Side-chain swaps in a nanobody against a gamma-glutamylcyclotransferase

The target was the glutathione-specific gamma-glutamylcyclotransferase from Betaproteobacteria.

Target sequence: MNRVPLDFPGRVSAEQQAASLRDALADWDGKSSLWLFGYGSLIWNPEVTFDRRVTARVHGYHRSLCLWSRVNRGTVECPGLVAGLDRGGSCAGVVYRLPAETARVELERLWEREMFMGSYAARWLGCRLGSKTDNRSHVSALAFVVRRDASNYAGKLTEAEILAVFERGSCGRFGTSLDYLIRTVTSLRQYGLSDPQLEQLARHAGAPIEQLAKIAP

Starting nanobody, numbered sequentially along the chain: QVQLVESGGGSVQAGGSLRLSCAASGRFFFLYVMAWFRQAPGKERENVAVINWLWEKTYYAESVKGRFTISRDNAKNTVYLQMNSLKPEDTAVYYCAASNDYNTLSPRPSSYDYWGQGTQVTVSS

A model of the two together, with the target as the first chain:
Amino acid sequence: MNRVPLDFPGRVSAEQQAASLRDALADWDGKSSLWLFGYGSLIWNPEVTFDRRVTARVHGYHRSLCLWSRVNRGTVECPGLVAGLDRGGSCAGVVYRLPAETARVELERLWEREMFMGSYAARWLGCRLGSKTDNRSHVSALAFVVRRDASNYAGKLTEAEILAVFERGSCGRFGTSLDYLIRTVTSLRQYGLSDPQLEQLARHAGAPIEQLAKIAP
Amino acid sequence: QVQLVESGGGSVQAGGSLRLSCAASGRFFFLYVMAWFRQAPGKERENVAVINWLWEKTYYAESVKGRFTISRDNAKNTVYLQMNSLKPEDTAVYYCAASNDYNTLSPRPSSYDYWGQGTQVTVSS
């Protein structure tokens, strides 16, 4: 995982990142397994060690391409879009159970990946589990929700505005914003989940998402 | 149309290393199953390695496991084959291939729709 140049407007310092992690874990006992909710790249590229993975739904927040990306999926001159978990509605995704003995180390790495841009706040959200074989009906999971005061918060863009971002080919160090969207849609479908609005965007961008639902893990 | 251009071939002594690159074009290149094949004189084209898009799951021919690594860089639309501990029997023309059958990792040449021109790798003893 490549790190971005450290000195840009809105950068969250290492000290601020560490403080936000301490705050997020203040109520965690350090002995229980820790649940992490994935709704975007965490679904197809978690890069954390887990002993369980279960489909889940969060109420009160929805997935939206509401964050400008200027490093991973775009540049400063040609920004792209990535998903955030924004207030309202609901969101289907995946929860990962991190063993207590490794959770802190895994979260330190995850904070370095997710939190230096200032796009997110970490919050504990109730997640309803979708698996019938799991005795639990819900868990409390750590999730990265958007900060609406973040400098890269895009708000609610129209479909035409989003498609224009895909058409100009906004591309960062991990590839295009369109690649990001299609990975998100495809990974959800492989878990039997869907995001109809993102699927429509992908179809309107010309992606063959019906064929992609068959990709074997 | 998808176009594939290989580079990085050459001559090396046994035990050495080479890295092959395959530059790809196309708006949806990143969705394709990508593979490296090789063909030695008088032999059939054989699979060396495969990588899919979503999970980057890999497959390696038994003869190259532990020595070769396939990887991809989606920002550069490029697939790599890092070849270490090279042996004279690795001498071949190496081909990059792509399939728009996103379903499975396939070692069969007939499963691939697009092919590059090939790059020569020669390993001397």

All structures and effects on binding were computed, and none has been tested by experiment.

The first trial made the swap Leu31Ile in the binder's CDR1, where leucine lay against target Pro208 and Leu212. Predicted binding improved, and the variant became the template, the design on which further swaps were made. Isoleucine kept both partners, while binder Phe30 gained contact with target Leu178 and binder Leu54 with target Ile215. Branching closer to the backbone may have seated the loop better without sacrificing hydrophobic bulk.

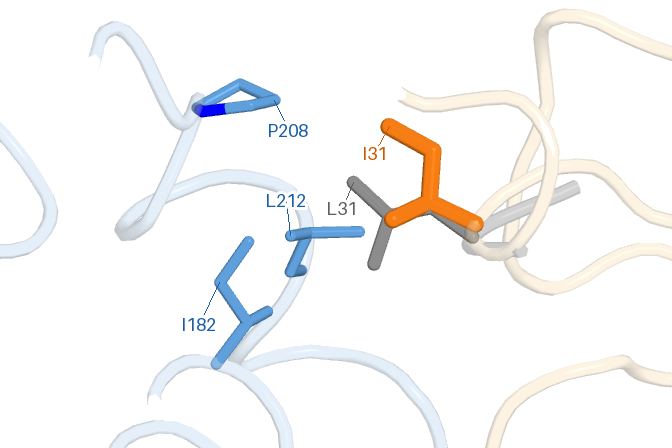
Leu31Ile, with the old side chain in gray, the new one in orange, and target Ile182, Pro208 and Leu212 in blue. Dashes in these pictures mark polar contacts in a single prediction; the discussion ignores those that don't recur across predictions.

Next came Ile31Thr + Asn100Leu. Ile31 touched target Pro208 and Leu212, whereas Asn100 in CDR3 had no consistent partner. The pair scored far below the template. Thr31 reached only Leu212, and Leu100 found no lasting contact. A smaller, polar side chain probably suited this nonpolar patch poorly, although the swap at 100 may have shared the blame.

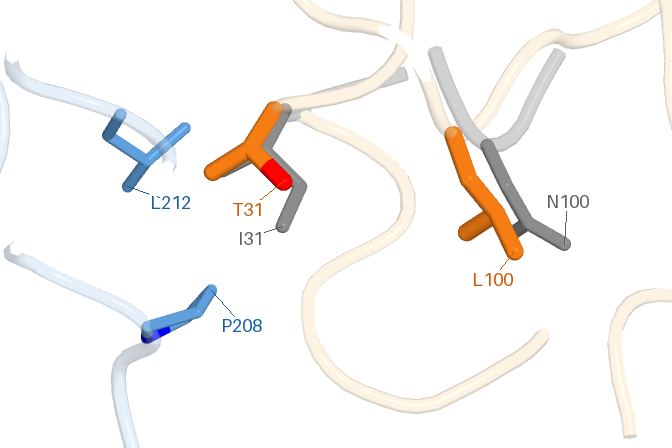
Ile31Thr + Asn100Leu, shown with target Pro208 and Leu212.

Arg27His replaced a CDR1 arginine that formed a salt bridge with target Glu167 and a hydrogen bond to the backbone of target Ala205. The modelled interaction got weaker. Histidine made no steady contact, and a hydrogen bond gained between binder Trp55 and target Gln190 did not compensate. Shorter and mostly uncharged, histidine likely could not stand in for arginine with either partner.

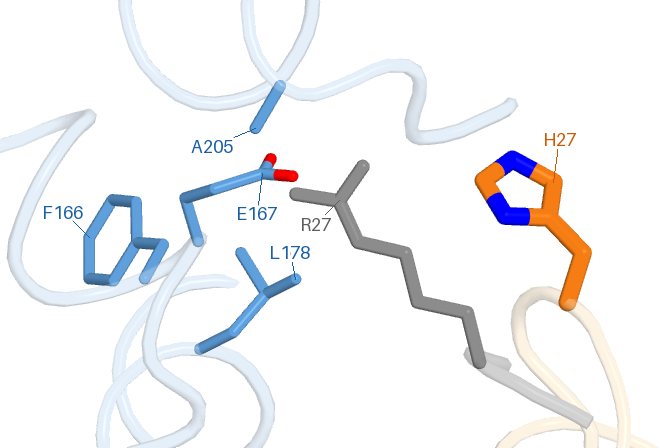
Arg27His beside target Phe166, Glu167, Leu178 and Ala205.

In CDR3, Asn103Tyr changed a residue that hydrogen-bonded to the backbone of target Lys214 and Ala216 and rested on Ile215. Predicted binding was sharply reduced. Tyrosine touched the same residues without the hydrogen bonds, while binder Leu54 lost target Ile215 and binder Ala75, in the framework, lost target Arg173. The large ring may have fitted awkwardly against the target's C-terminal tail and shifted the binder.

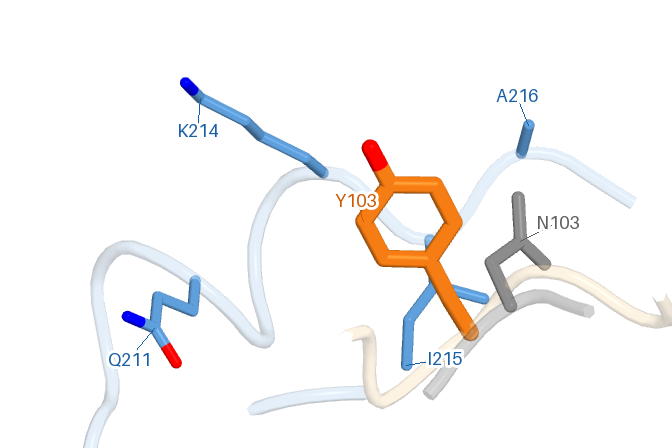
Asn103Tyr beside target Gln211, Lys214, Ile215 and Ala216.

Phe30Lys exchanged the CDR1 ring that sat on target Leu178, Asp179 and Ile182. It scored far below the template, and the binder could not be placed with confidence. Although lysine might in principle have paired with Asp179, the neighbouring leucine and isoleucine probably needed a nonpolar partner.

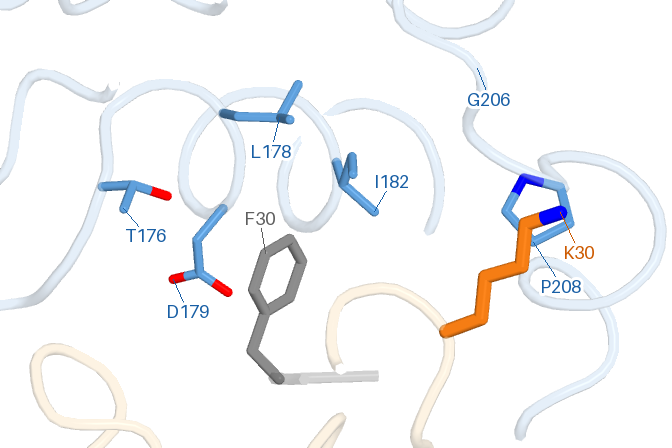
Phe30Lys laid onto the template's pose, near target Leu178, Asp179 and Ile182.

Arg27Tyr + Phe30Lys combined that swap with replacement of the arginine linked to target Glu167 and Ala205. This was predicted to destabilize the complex greatly, and again no reliable pose emerged. Since Phe30Lys had done as much alone, the trial said little about tyrosine at 27.

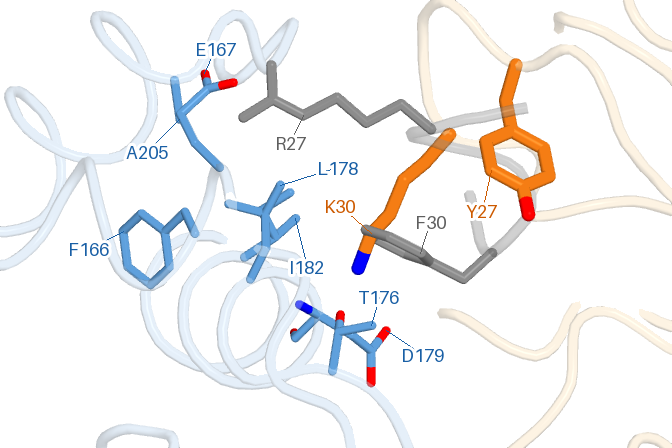
Arg27Tyr + Phe30Lys laid onto the template's pose, near target Glu167, Leu178, Asp179, Ile182 and Ala205.

Tyr102Leu altered a CDR3 residue spanning target Pro208, Gln211, Leu212 and Ile215. Predicted binding was reduced. Leucine held only Leu212 and Ile215. Binder Phe28 picked up Pro208, but binder Leu54 and Ala75 lost target Ile215 and Arg173, respectively. The broad ring seemed to cover this surface better than a compact aliphatic group.

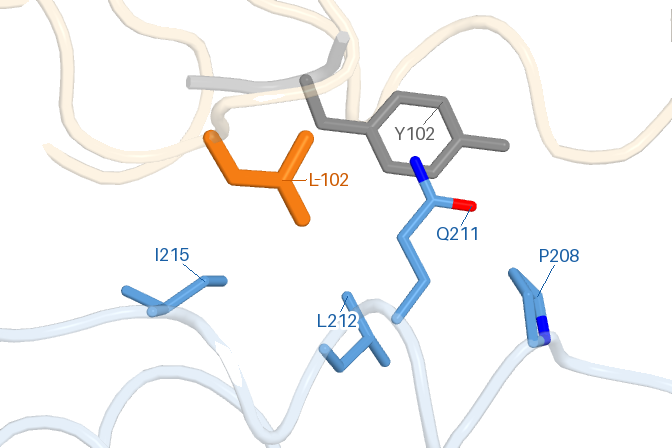
Tyr102Leu with target Pro208, Gln211, Leu212 and Ile215.

Ile31Leu + Trp55Gly restored the original leucine beside target Pro208 and Leu212 and removed the CDR2 side chain lying against target Trp44, Ser187, Gln190 and Pro217. The variant scored far below the template and had no trustworthy placement. The starting design had formed a modelled interface with Leu31, so the loss of a pose pointed to Trp55Gly. Glycine probably left a large surface uncovered and loosened the loop.

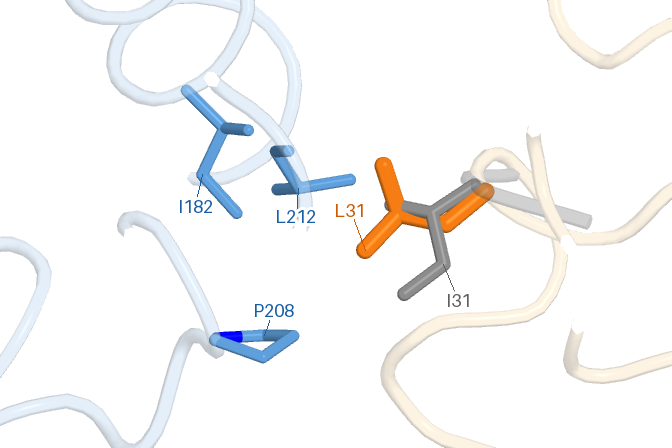
The Ile31Leu swap near target Ile182, Pro208 and Leu212.

Phe30Leu + Asn103Ile changed both the ring on target Leu178, Asp179 and Ile182 and the asparagine bonded to the target's tail. Together they were expected to hurt binding badly. The pose was too uncertain to give contacts. Leucine may have covered too little of the helix, but neither swap was tried alone.

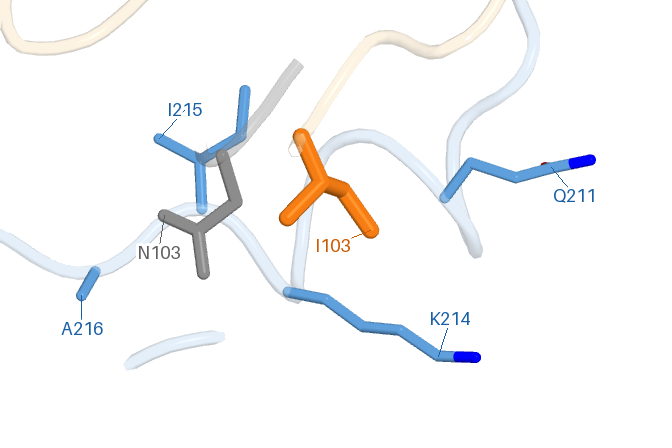
The Asn103Ile swap near target Gln211, Lys214, Ile215 and Ala216.

Phe28Leu + Asn103Val replaced a CDR1 ring touching target Leu178, Ile182, Gly206 and Ala207, along with the asparagine bonded to target Lys214 and Ala216. The modelled interaction got stronger, and both swaps joined Ile31 in the template. Leu28 touched only Leu178, and Val103 lay against target Lys214 and Ile215 without hydrogen bonds. Binder Trp55 gained a hydrogen bond to target Gln190, while binder Tyr102 lost Ile215. These sparser contacts did not readily explain the gain, and neither swap could be credited separately.

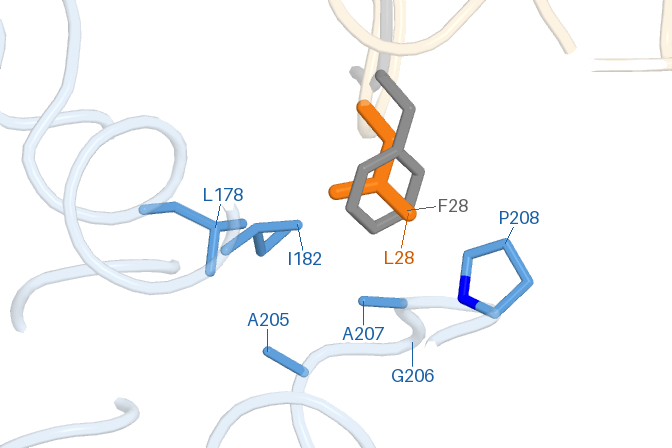
The Phe28Leu swap near target Leu178, Ile182, Gly206 and Ala207.

Leu28Tyr + Ile31Val revisited the CDR1 residues resting on target Leu178 and on Pro208 and Leu212, respectively. Predicted binding was greatly reduced. Tyr28 only grazed target Glu167 and Leu178, and Val31 had no steady partner. Binder Arg27 and Trp55 lost their hydrogen bonds to target Ala205 and Gln190, and binder Trp53 lost Leu212. Valine may have been too short, or tyrosine may have displaced the loop.

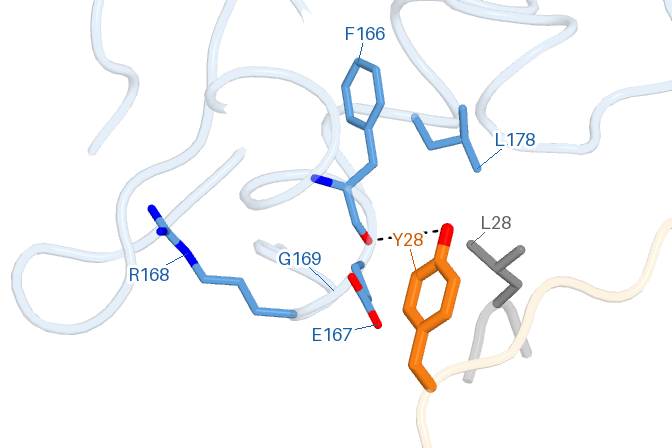
Leu28Tyr, with the template laid onto the new pose, near target Phe166, Glu167 and Leu178.

Arg27Tyr + Val103Tyr put aromatic rings in place of the arginine bound to target Glu167 and Ala205 and the valine on target Lys214 and Ile215. The result scored far below the template, with no dependable pose. Loss of the salt bridge and added bulk at the tail were both plausible causes.

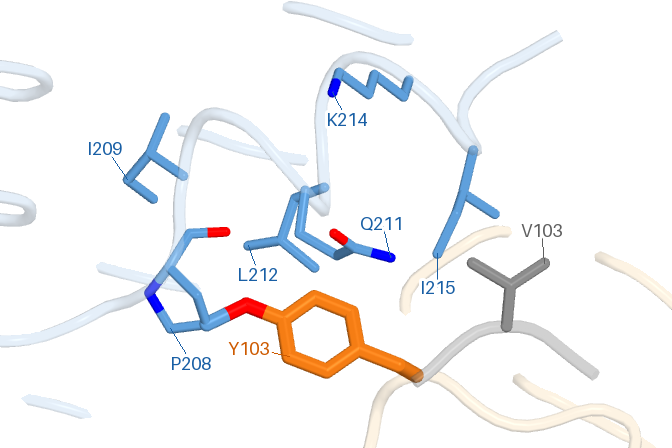
The Val103Tyr swap near target Gln211, Leu212, Lys214 and Ile215.

In Trp55Leu + Ser99Asn, the outgoing tryptophan touched target Trp44, Ile215, Ala216 and Pro217 and hydrogen-bonded to Gln190, while Ser99 in CDR3 had no regular contact. The pair was predicted to destabilize the complex severely, and the binder's position was unresolved. Leucine lacks the indole's breadth and its hydrogen-bond donor, which likely mattered, though an effect of Asn99 on loop shape could not be excluded.

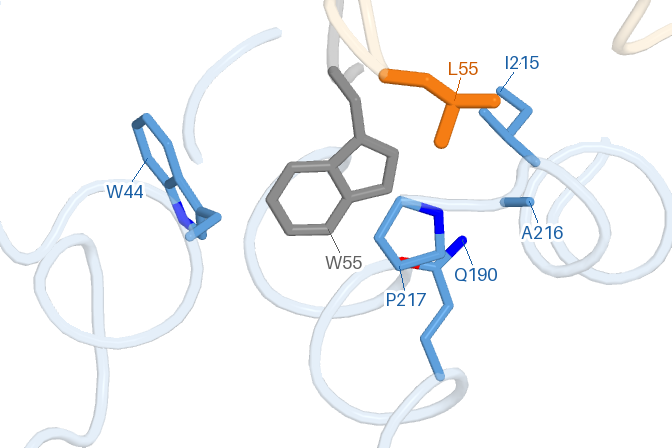
Trp55Leu laid onto the template's pose, near target Trp44, Gln190, Ile215, Ala216 and Pro217.

Arg27Glu + Trp53Phe reversed the charge facing target Glu167 and shrank a CDR2 residue that hydrogen-bonded to target Asp179 and touched Ile182, Arg183 and Leu212. The modelled interaction became much weaker, and no convincing placement was found. Glutamate may have been repelled by Glu167, and phenylalanine could not donate the indole's hydrogen bond, but their separate costs were unknown.

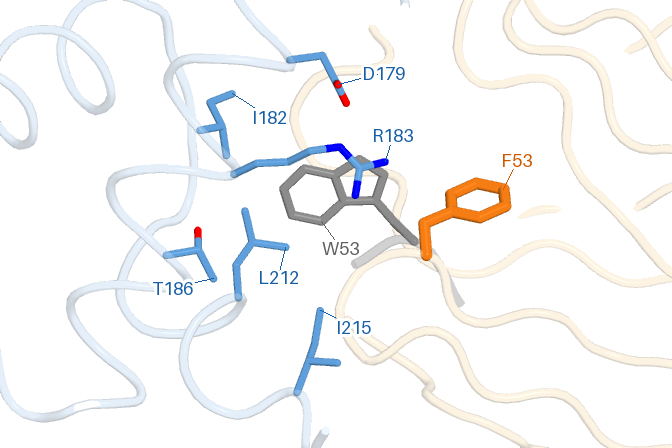
Trp53Phe laid onto the template's pose, near target Asp179, Ile182, Arg183 and Leu212.

Val103Tyr was then made alone, at the CDR3 valine touching target Lys214 and Ile215. It scored far below the template. Tyrosine kept both partners, but binder Trp55 lost Ile215, and binder Lys57 lost its hydrogen bond and packing with target Pro217. As with Asn103Tyr, the ring appeared to disturb how neighbouring residues met the tail. A pose survived here, suggesting that Arg27Tyr had contributed to its loss in the earlier pair.

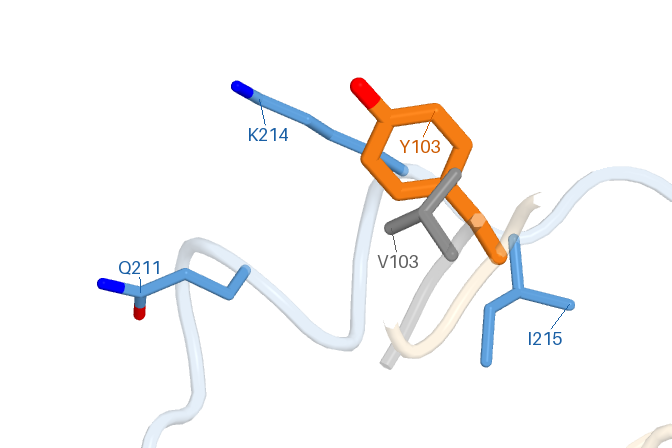
Val103Tyr beside target Gln211, Lys214 and Ile215.

The best design carried Phe28Leu + Leu31Ile + Asn103Val. It scored far above the starting nanobody, and its interface was predicted with moderate confidence.

Final sequence: QVQLVESGGGSVQAGGSLRLSCAASGRLFFIYVMAWFRQAPGKERENVAVINWLWEKTYYAESVKGRFTISRDNAKNTVYLQMNSLKPEDTAVYYCAASNDYVTLSPRPSSYDYWGQGTQVTVSS

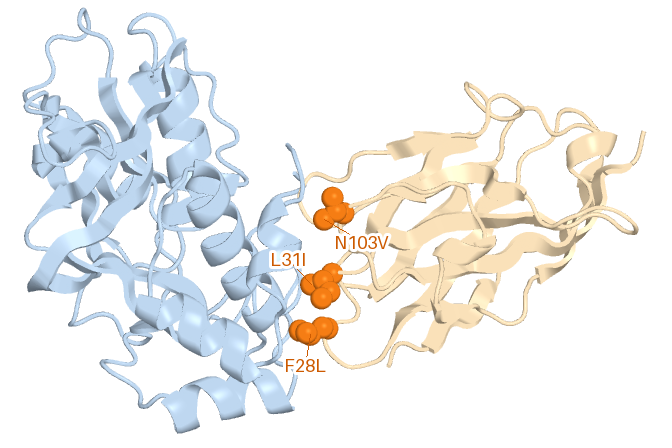
The final complex, with the target in pale blue, the binder in pale orange and the side chains changed from the start as orange spheres.

Overall, the predictions favored a binder that laid hydrophobic side chains over target Leu178, Ile182, Pro208 and Leu212, supported by a few polar links. In CDR1 that meant arginine at 27 for target Glu167, phenylalanine at 30, and isoleucine over leucine at 31. In CDR2 they favored tryptophan at 55, between target Trp44, Gln190 and the tail, and probably at 53 for target Asp179, though that position was changed only in a pair. Binder Leu54, Lys57 and Ala75 also made contacts but were never varied. In CDR3, tyrosine was preferred to leucine at 102, and valine at 103 was favored jointly with leucine at 28.

The predictions argued most directly against histidine at 27, lysine at 30, glycine at 55 and tyrosine at 103. Smaller residues at 31 were also expected to hurt, with less certainty, because each came with another swap.